# Minibinder interface with a Dielma fastidiosa putative acetyltransferase

The target was a putative acetyltransferase from Dielma fastidiosa.

Target sequence: METKRLILRKFAQRDLFDFFEYASQSDVGINAGWKPHVKISESFEILKNFIASDEILGIEEKASHKLIGSVGLHLDERFRRGIASRELGYVLNHDYWGHGYMSEAVSAVLYVGFVNMHLEIITCGHYPKNDRSRKVIEKNGFKYEGLIRHHSRLYTGEIMDLCQYSITREEYIQKK

Starting binder sequence: DAEIILNKLKRKSKYIKKAMKELDMSEDIFKVVKQRVKDIRKSYKKLKKTESDKEVKKKVRELVDEFLDKAAKFLEENSQ

In silico complex, binder last:
């Protein structure tokens, strides 16, 4: 799948080094709840899962042929029954922040979710202080649902609340 | 642009060296990696003289992808 500047595609083994680059950045994975990779073997294992997965896409920048992040629609069965639902998650290489890349990728994935996968709702959340993620979520038309208290524990031991959002299929179609 | 791809390859080779160091690989392997990167840049310079920008970018992408696939497989096989 292509956007103006991006190719959203399956991960490949050759992505290892670009993946390790952003997975090792101290401020990338923590906002998605995982520890920065220190050893490339950590990246090997996660990349194998991404290659095998049908839930996650790599974000390639067309101009450089570089993998700069990931975006996915993950199975989420906790609160909805009989509803086609997925949770949006994403990360971006720190050096590529501030250029609208993540919003561009999320917009394309919403199309995939609602049009190709026939999802009825997509959810997404961010940690309270993650203003960059909040702006991406809001720009793409998500509606705030509330704060989930004590949602997760970070690898540092810190307990995090989650600001939860969603967008329905009807809301997505009406914006078009 | 092929030049952008090759500049990013230099940064990627840094992470390849880091991974090889973590696995206690010999410096001879570092020389092989360095030489392959130089060979790709040589191929680029030749292609640029005779091919369209579109064809140069396509061929450079293929060379870089082949190199990175081999490097990733080599590291995986030697990391158990």
């Amino acid at each position: 799948m292509e956007t103006k500047r991006l190719i959203l595609r399956k991960f490949a083994q050759r992505d290892l080094f670009d993946f390790f680059e952003y997975a090792s950045q101290s401020d990338v994975g923590i906002n998605a709840g995982w520890k920065p990779h220190v050893k490339i073997s950590e990246s090997f294992e996660i990349l194998k899962n991404f290659i095998a997965s049908d839930e996650i896409l790599g974000i390639e920048e067309k101009a450089s042929h570089k993998l700069i992040g990931s975006v996915g629609l993950h199975l989420d069965e906790r609160f909805r029954r009989g509803i086609a639902s997925r949770e949006l998650g994403y990360v971006l290489n720190h050096d590529y922040w501030g250029h609208g890349y993540m919003s561009e990728a999320v917009s394309a994935v919403l199309y995939v979710g609602f049009v190709n996968m026939h999802l009825e709702i997509i959810t997404c959340g961010h940690y309270p202080k993650n203003d960059r993620s909040r702006k991406v979520i809001e720009k793409n038309g998500f509606k705030y649902e509330g704060l989930i208290r004590h949602h997760s524990r970070l690898y540092t031991g810190e307990i995090m609340d989650l600001c939860q959002y969603s967008i329905t299929r009807e809301e997505y179609i009406q914006k078009k | 642009d092929a030049e952008i791809i090759l500049n990013k390859l230099k940064r990627k080779s840094k992470y390849i060296k880091k991974a090889m160091k973590e696995l206690d690989m010999s410096e001879d392997i570092f020389k092989v990696v360095k030489q392959r990167v130089k060979d790709i840049r040589k191929s680029y310079k030749k292609l640029k003289k005779t091919e369209s920008d579109k064809e140069v970018k396509k061929k450079v992408r293929e060379l870089v992808d082949e190199f990175l696939d081999k490097a990733a497989k080599f590291l995986e096989e030697n990391s158990q």

All structures and effects on binding were computed, not measured.

## Binder helix 1 and the contacts near target His65

The first variant was Tyr15Ile/Glu22Ser. Binder Tyr15 had rested on target Phe20 and Glu21, while Glu22 touched target Lys39 and hydrogen-bonded to the backbone of Ile40. Predicted affinity was much lower than for the starting sequence, which remained the working design. No reliable pose emerged, perhaps because the shorter side chains could not reach these partners.

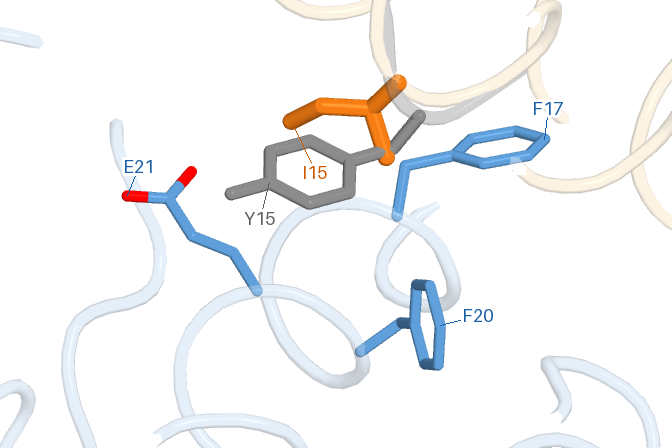
Tyr15Ile beside target Phe17, Phe20 and Glu21, with the old side chain gray, the new one orange and target residues blue. Each close-up shows one of several predicted models, with close polar atoms joined by dashes; only those that persist from model to model count as bonds in the text.

Tyr15Arg/Asp65Glu replaced the same tyrosine along with binder Asp65, which had a salt bridge to target Arg14 and a hydrogen bond to target His65. This variant ranked far lower, and its placement was uncertain. Either losing the ring or lengthening the acid could have been responsible.

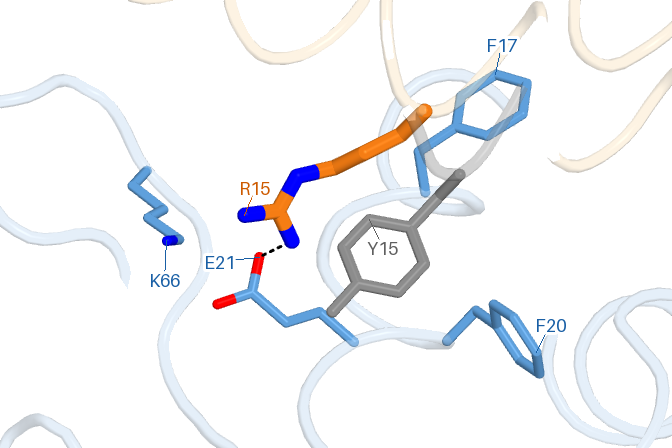
Tyr15Arg near target Phe17, Phe20, Glu21 and Lys66.

In Lys12Leu/Ala19Val, the original lysine had formed a salt bridge with target Asp18, and the alanine had touched target Ile40. The pair came out behind in the prediction, without a dependable pose. Leucine cannot pair with an acid, a plausible cost, although the bulkier valine may have contributed.

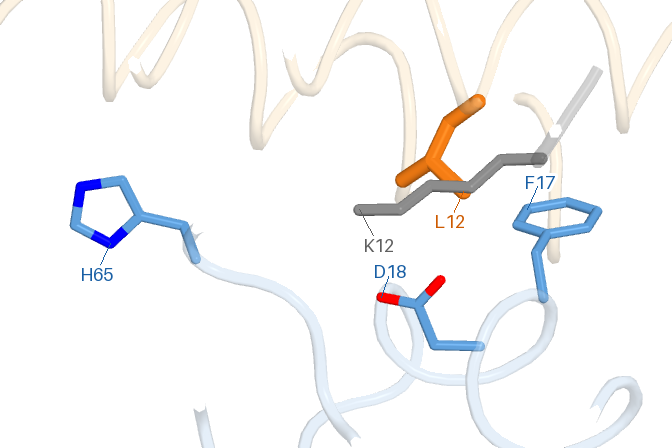
Lys12Leu with target Phe17, Asp18 and His65.

Ile4Ala/Arg61Lys altered binder residues lying against target Ser64 and His65, respectively. The modelled interface deteriorated sharply, leaving no trustworthy contacts to inspect. Both replacements are smaller and may have covered this part of the target less well.

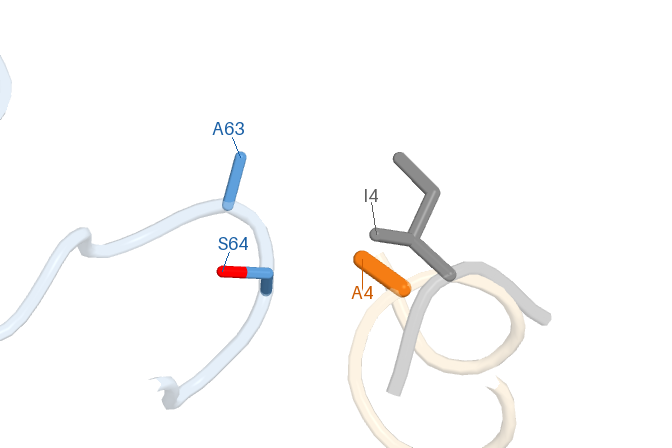
Ile4Ala near target Ala63 and Ser64, with the variant laid onto the working design's pose.

Next came Asp65Gln/Lys73Asn, at the binder acid contacting target Arg14 and His65 and the lysine beside target Gln13. Predicted affinity was far lower, and the binder could not be placed reliably. Glutamine lacks the charge for a salt bridge, a likely penalty, though it was not tested alone.

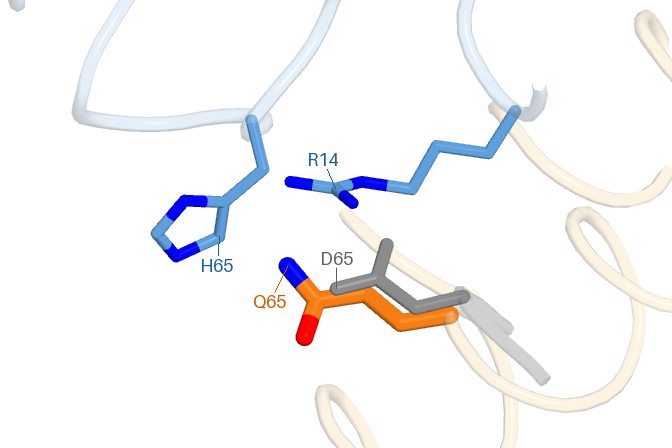
Asp65Gln beside target Arg14 and His65.

Tyr15Ser, a single change, removed the binder ring that lay against target Phe20 and Glu21. It ranked far below the working design and gave no convincing pose. Together with the isoleucine and arginine variants, this suggested that the site favored a broad aromatic side chain.

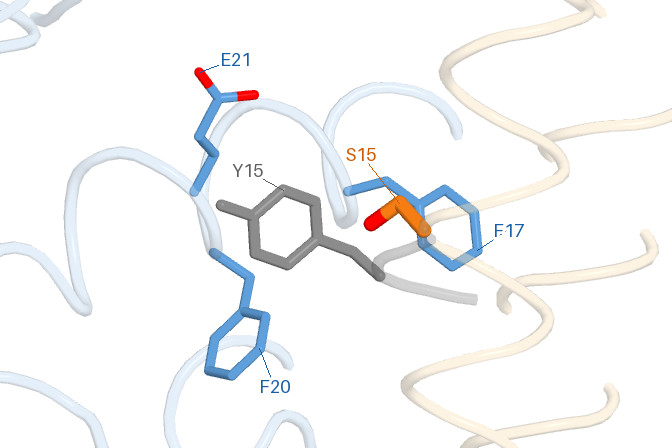
Tyr15Ser with target Phe17, Phe20 and Glu21.

## Binder helix 3 over target Phe17

Leu68Val/Ala71Ile changed two binder residues touching target Phe17, with the leucine also reaching target Arg14. The variant came out far behind in the prediction, with its position unresolved. Both new residues branch at the beta carbon, which may have suited neither the helix nor the packing around the ring.

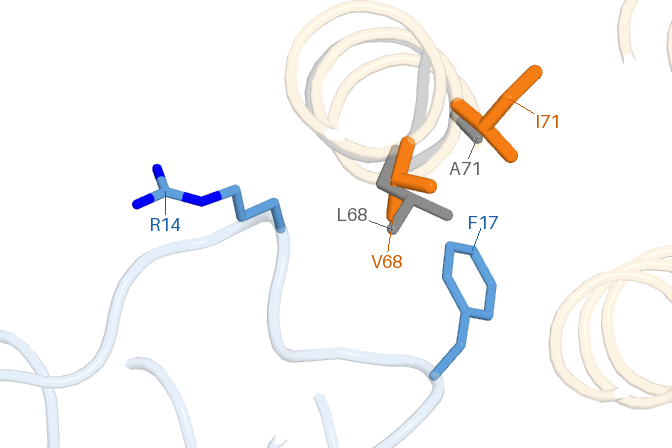
Leu68Val/Ala71Ile next to target Arg14 and Phe17.

Asp1Val/Leu68Glu replaced that leucine again, plus the binder's first residue, which only grazed target Ala63. The modelled interface deteriorated greatly, and no credible pose remained. An acid against target Phe17 seemed the likelier cause, even with target Arg14 nearby.

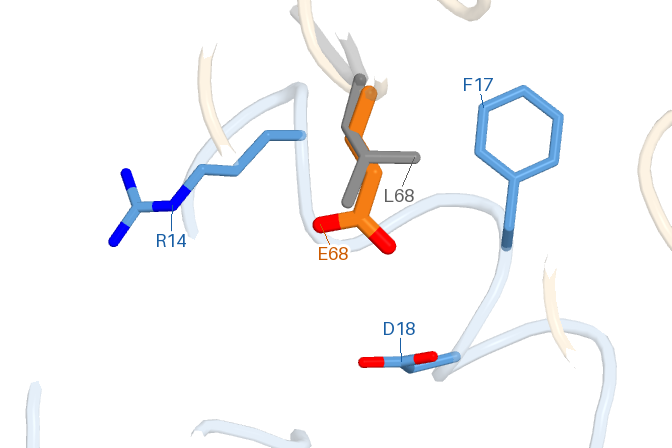
Leu68Glu among target Arg14, Phe17 and Asp18.

Asp1Tyr/Leu68Met revisited the same positions, near target Ala63 and against target Arg14 and Phe17. It ranked lower. Both new residues kept the old partners, and binder Lys12 gained a hydrogen bond to the backbone of target His65, so the contacts did not explain the decline.

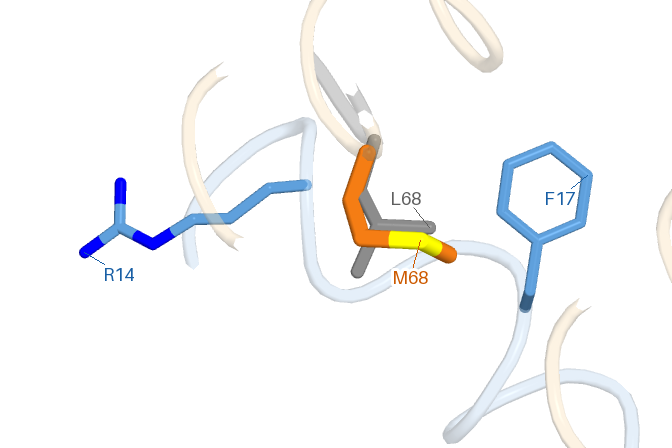
Leu68Met beside target Arg14 and Phe17.

In Ala71Ser/Ala72Ile, both binder alanines had touched target Phe17, and Ala72 also met target Gln13 and Leu16. Predicted affinity was much lower, with no well-defined pose. Isoleucine may have crowded a close approach, or serine may have been too polar beside the ring. The working design was still the starting sequence.

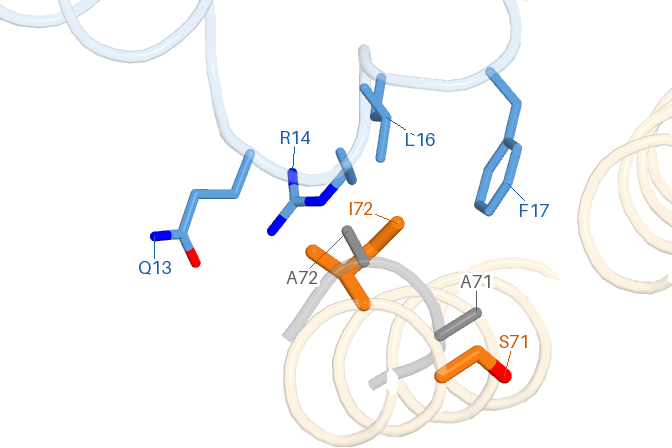
Ala71Ser/Ala72Ile with target Gln13, Arg14, Leu16 and Phe17.

## Around target Ser64, His65 and Lys66

Lys8Thr/Ile16Val shortened two helix 1 side chains. Binder Lys8 had contacted target Ser64 and Lys66 and hydrogen-bonded to target Tyr96, while Ile16 lay on target Phe17. The variant ranked higher and became the working design. Thr8 only brushed target Ser64 and Lys66, Val16 kept the ring contact, and binder Lys12 gained a hydrogen bond to the backbone of target His65. Relief of repulsion between the binder and target lysines may have outweighed the lost bond to Tyr96, but the valine's share was not isolated.

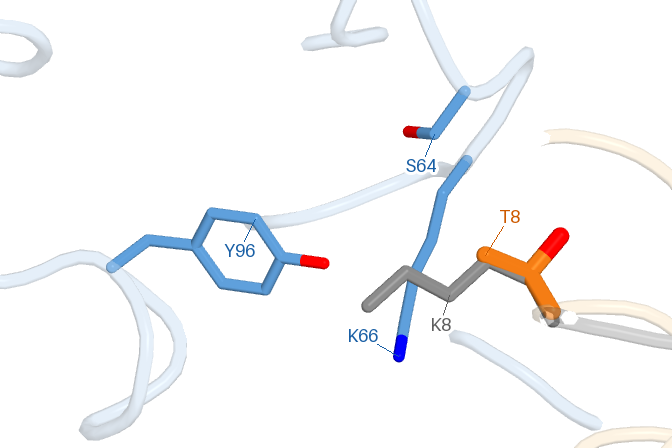
Lys8Thr near target Ser64, Lys66 and Tyr96.

Ala19Tyr/Arg61His followed. Binder Ala19 touched target Ile40, and Arg61 now had a salt bridge to target Glu60 and a hydrogen bond to target His65. The variant came out behind the working design in the prediction. Tyr19 additionally reached target Phe17 and Phe20, and binder Arg11 gained contacts with target Asp18 and Lys66, but His61 kept only its packing against His65. Binder Ile4, Ile5 and Lys12 lost packing against target Ser64, His65 and Asp18, respectively, so the larger ring may have displaced helix 1.

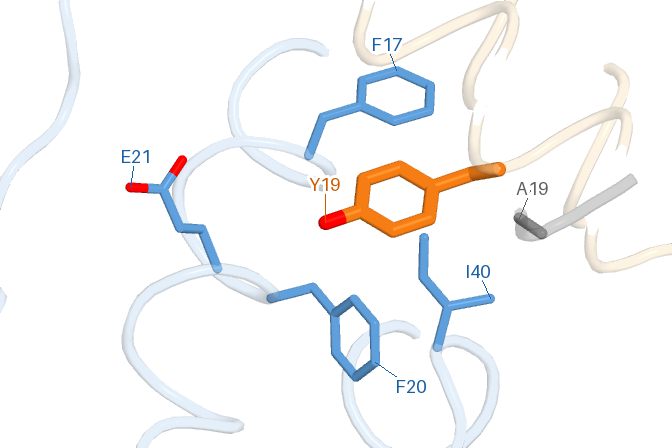
Ala19Tyr among target Phe17, Phe20, Glu21 and Ile40.

Ile5His exchanged a binder side chain that sat against target Ser64 and His65. The modelled interface deteriorated severely, and the binder's placement became unreliable. A flat, polar ring was probably a poor substitute for the aliphatic surface of isoleucine.

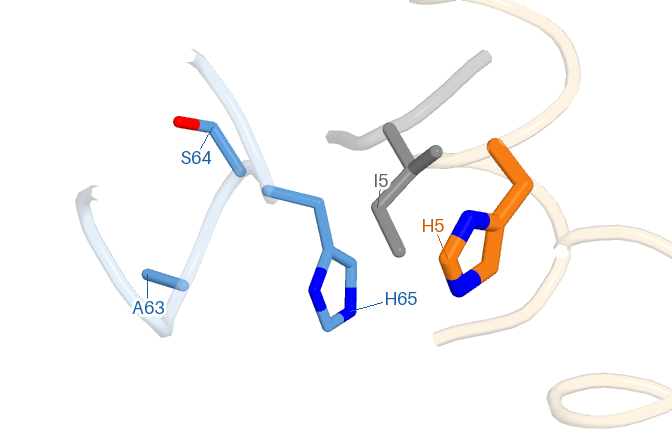
Ile5His beside target Ala63, Ser64 and His65.

Arg61Ile replaced the binder arginine that bonded to target Glu60 and His65. Predicted affinity was much higher, and the change joined the working design. Ile61 leaned against His65 with neither the salt bridge nor the hydrogen bond, while binder Glu22 gained packing against target Ile40. A compact nonpolar residue may have covered the histidine at less cost than a flexible arginine, which must shed water and lose motion to hold its partners.

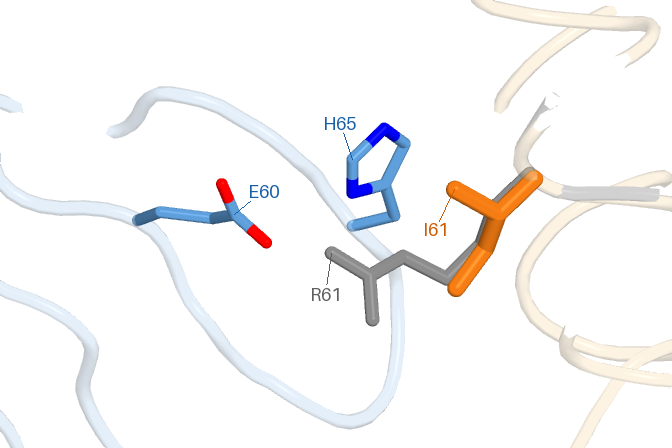
Arg61Ile with target Glu60 and His65.

Ile5Glu put an acid in place of the binder isoleucine against target Ser64 and His65. It ranked far lower and yielded no dependable pose. As with histidine, the likely reason was lost nonpolar packing, here with the added cost of partly burying a charge.

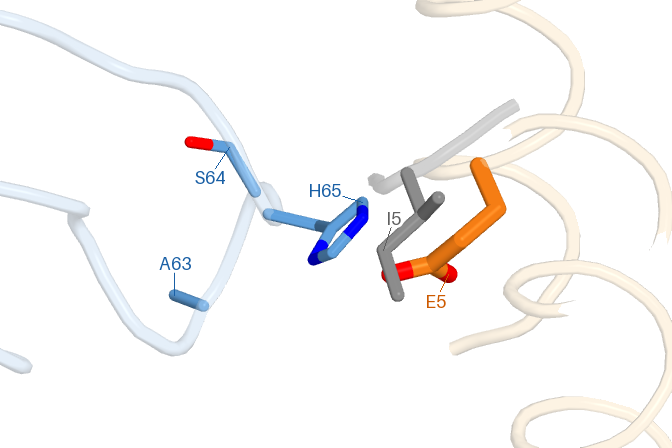
Ile5Glu near target Ala63, Ser64 and His65.

## Along the target helix from Arg14 to Glu21

Lys17Leu/Leu68Phe changed a binder lysine with no consistent partner and the leucine on target Arg14 and Phe17. The pair came out far behind in the prediction. Leu17 found no steady partner and Phe68 kept the leucine's. However, binder Arg11 lost its salt bridge to target Glu21, Lys12 its bond to the target His65 backbone, and Glu22 its contact with target Lys39. The added bulk may have shifted the binder.

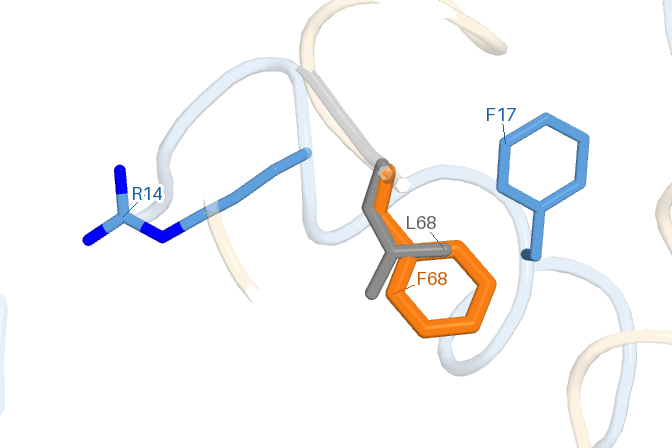
Leu68Phe beside target Arg14 and Phe17.

In Lys12Arg/Ser79Met, the lysine had bonded to target Asp18 and the backbone of target His65, while the serine by then had no lasting contact. The modelled interface improved, and both changes entered the working design. Arg12 kept those bonds and also touched target Lys66, and Met79 reached target Ser41 and Phe44. Binder Arg11 lost both its salt bridge to target Glu21 and its closeness to the like-charged Lys66, and Tyr15 lost contact with target Phe20. The added packing at either changed position could have explained the gain.

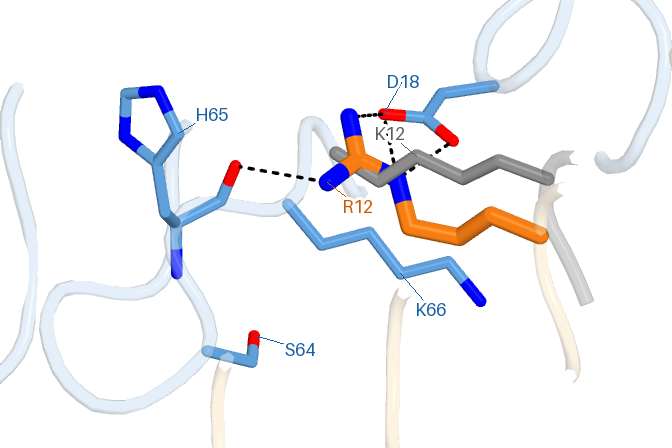
Lys12Arg among target Asp18, Ser64, His65 and Lys66.

Val16Ile/Asp65Glu added a carbon each to the binder valine on target Phe17 and the aspartate bonded to target Arg14 and His65. Predicted affinity was lower, and neither change was kept. Both residues retained their contacts, but binder Asp69 lost its salt bridge to Arg14. The longer acid may have repositioned that shared arginine, though the isoleucine could also have mattered.

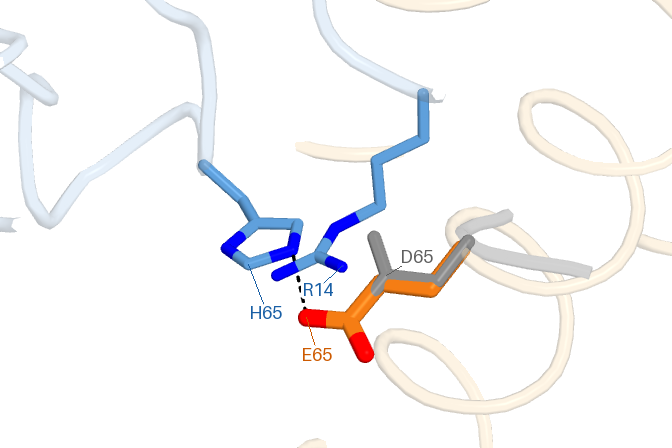
Asp65Glu with target Arg14 and His65.

## The interface as a whole

The best design carried Lys8Thr/Lys12Arg/Ile16Val/Arg61Ile/Ser79Met. It ranked far higher than the start, and its interface was predicted with confidence.

Final binder sequence: DAEIILNTLKRRSKYVKKAMKELDMSEDIFKVVKQRVKDIRKSYKKLKKTESDKEVKKKVIELVDEFLDKAAKFLEENMQ

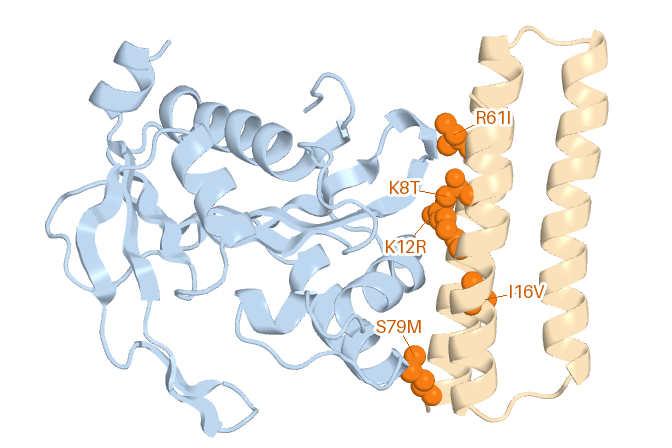
The final complex, with the target pale blue, the binder pale orange and side chains that differ from the start as orange spheres.

Around target His65, the predictions favored aliphatic side chains, with single changes supporting isoleucine at binder positions 5 and 61. They also favored tyrosine at position 15, against target Glu21.

The other preferences came from paired changes and were less certain. Near target Phe17, the predictions favored binder Val16, Leu68 and small alanines at 71 and 72. They favored complementary charges in binder Arg12 facing target Asp18 and binder Asp65 facing target Arg14, alongside the unchanged Asp69. Elsewhere, the preferred binder had Ile4 on target Ser64, a short neutral Thr8 beside target Lys66, Ala19 and Glu22 at target Ile40, and Met79 on target Phe44.

The predictions argued against polar residues at binder position 5 and loss of the ring at 15. More tentatively, they disfavored a positive charge at 8, extra bulk at 19, 71 or 72, a longer or neutral residue at 65, and every replacement tried for Leu68.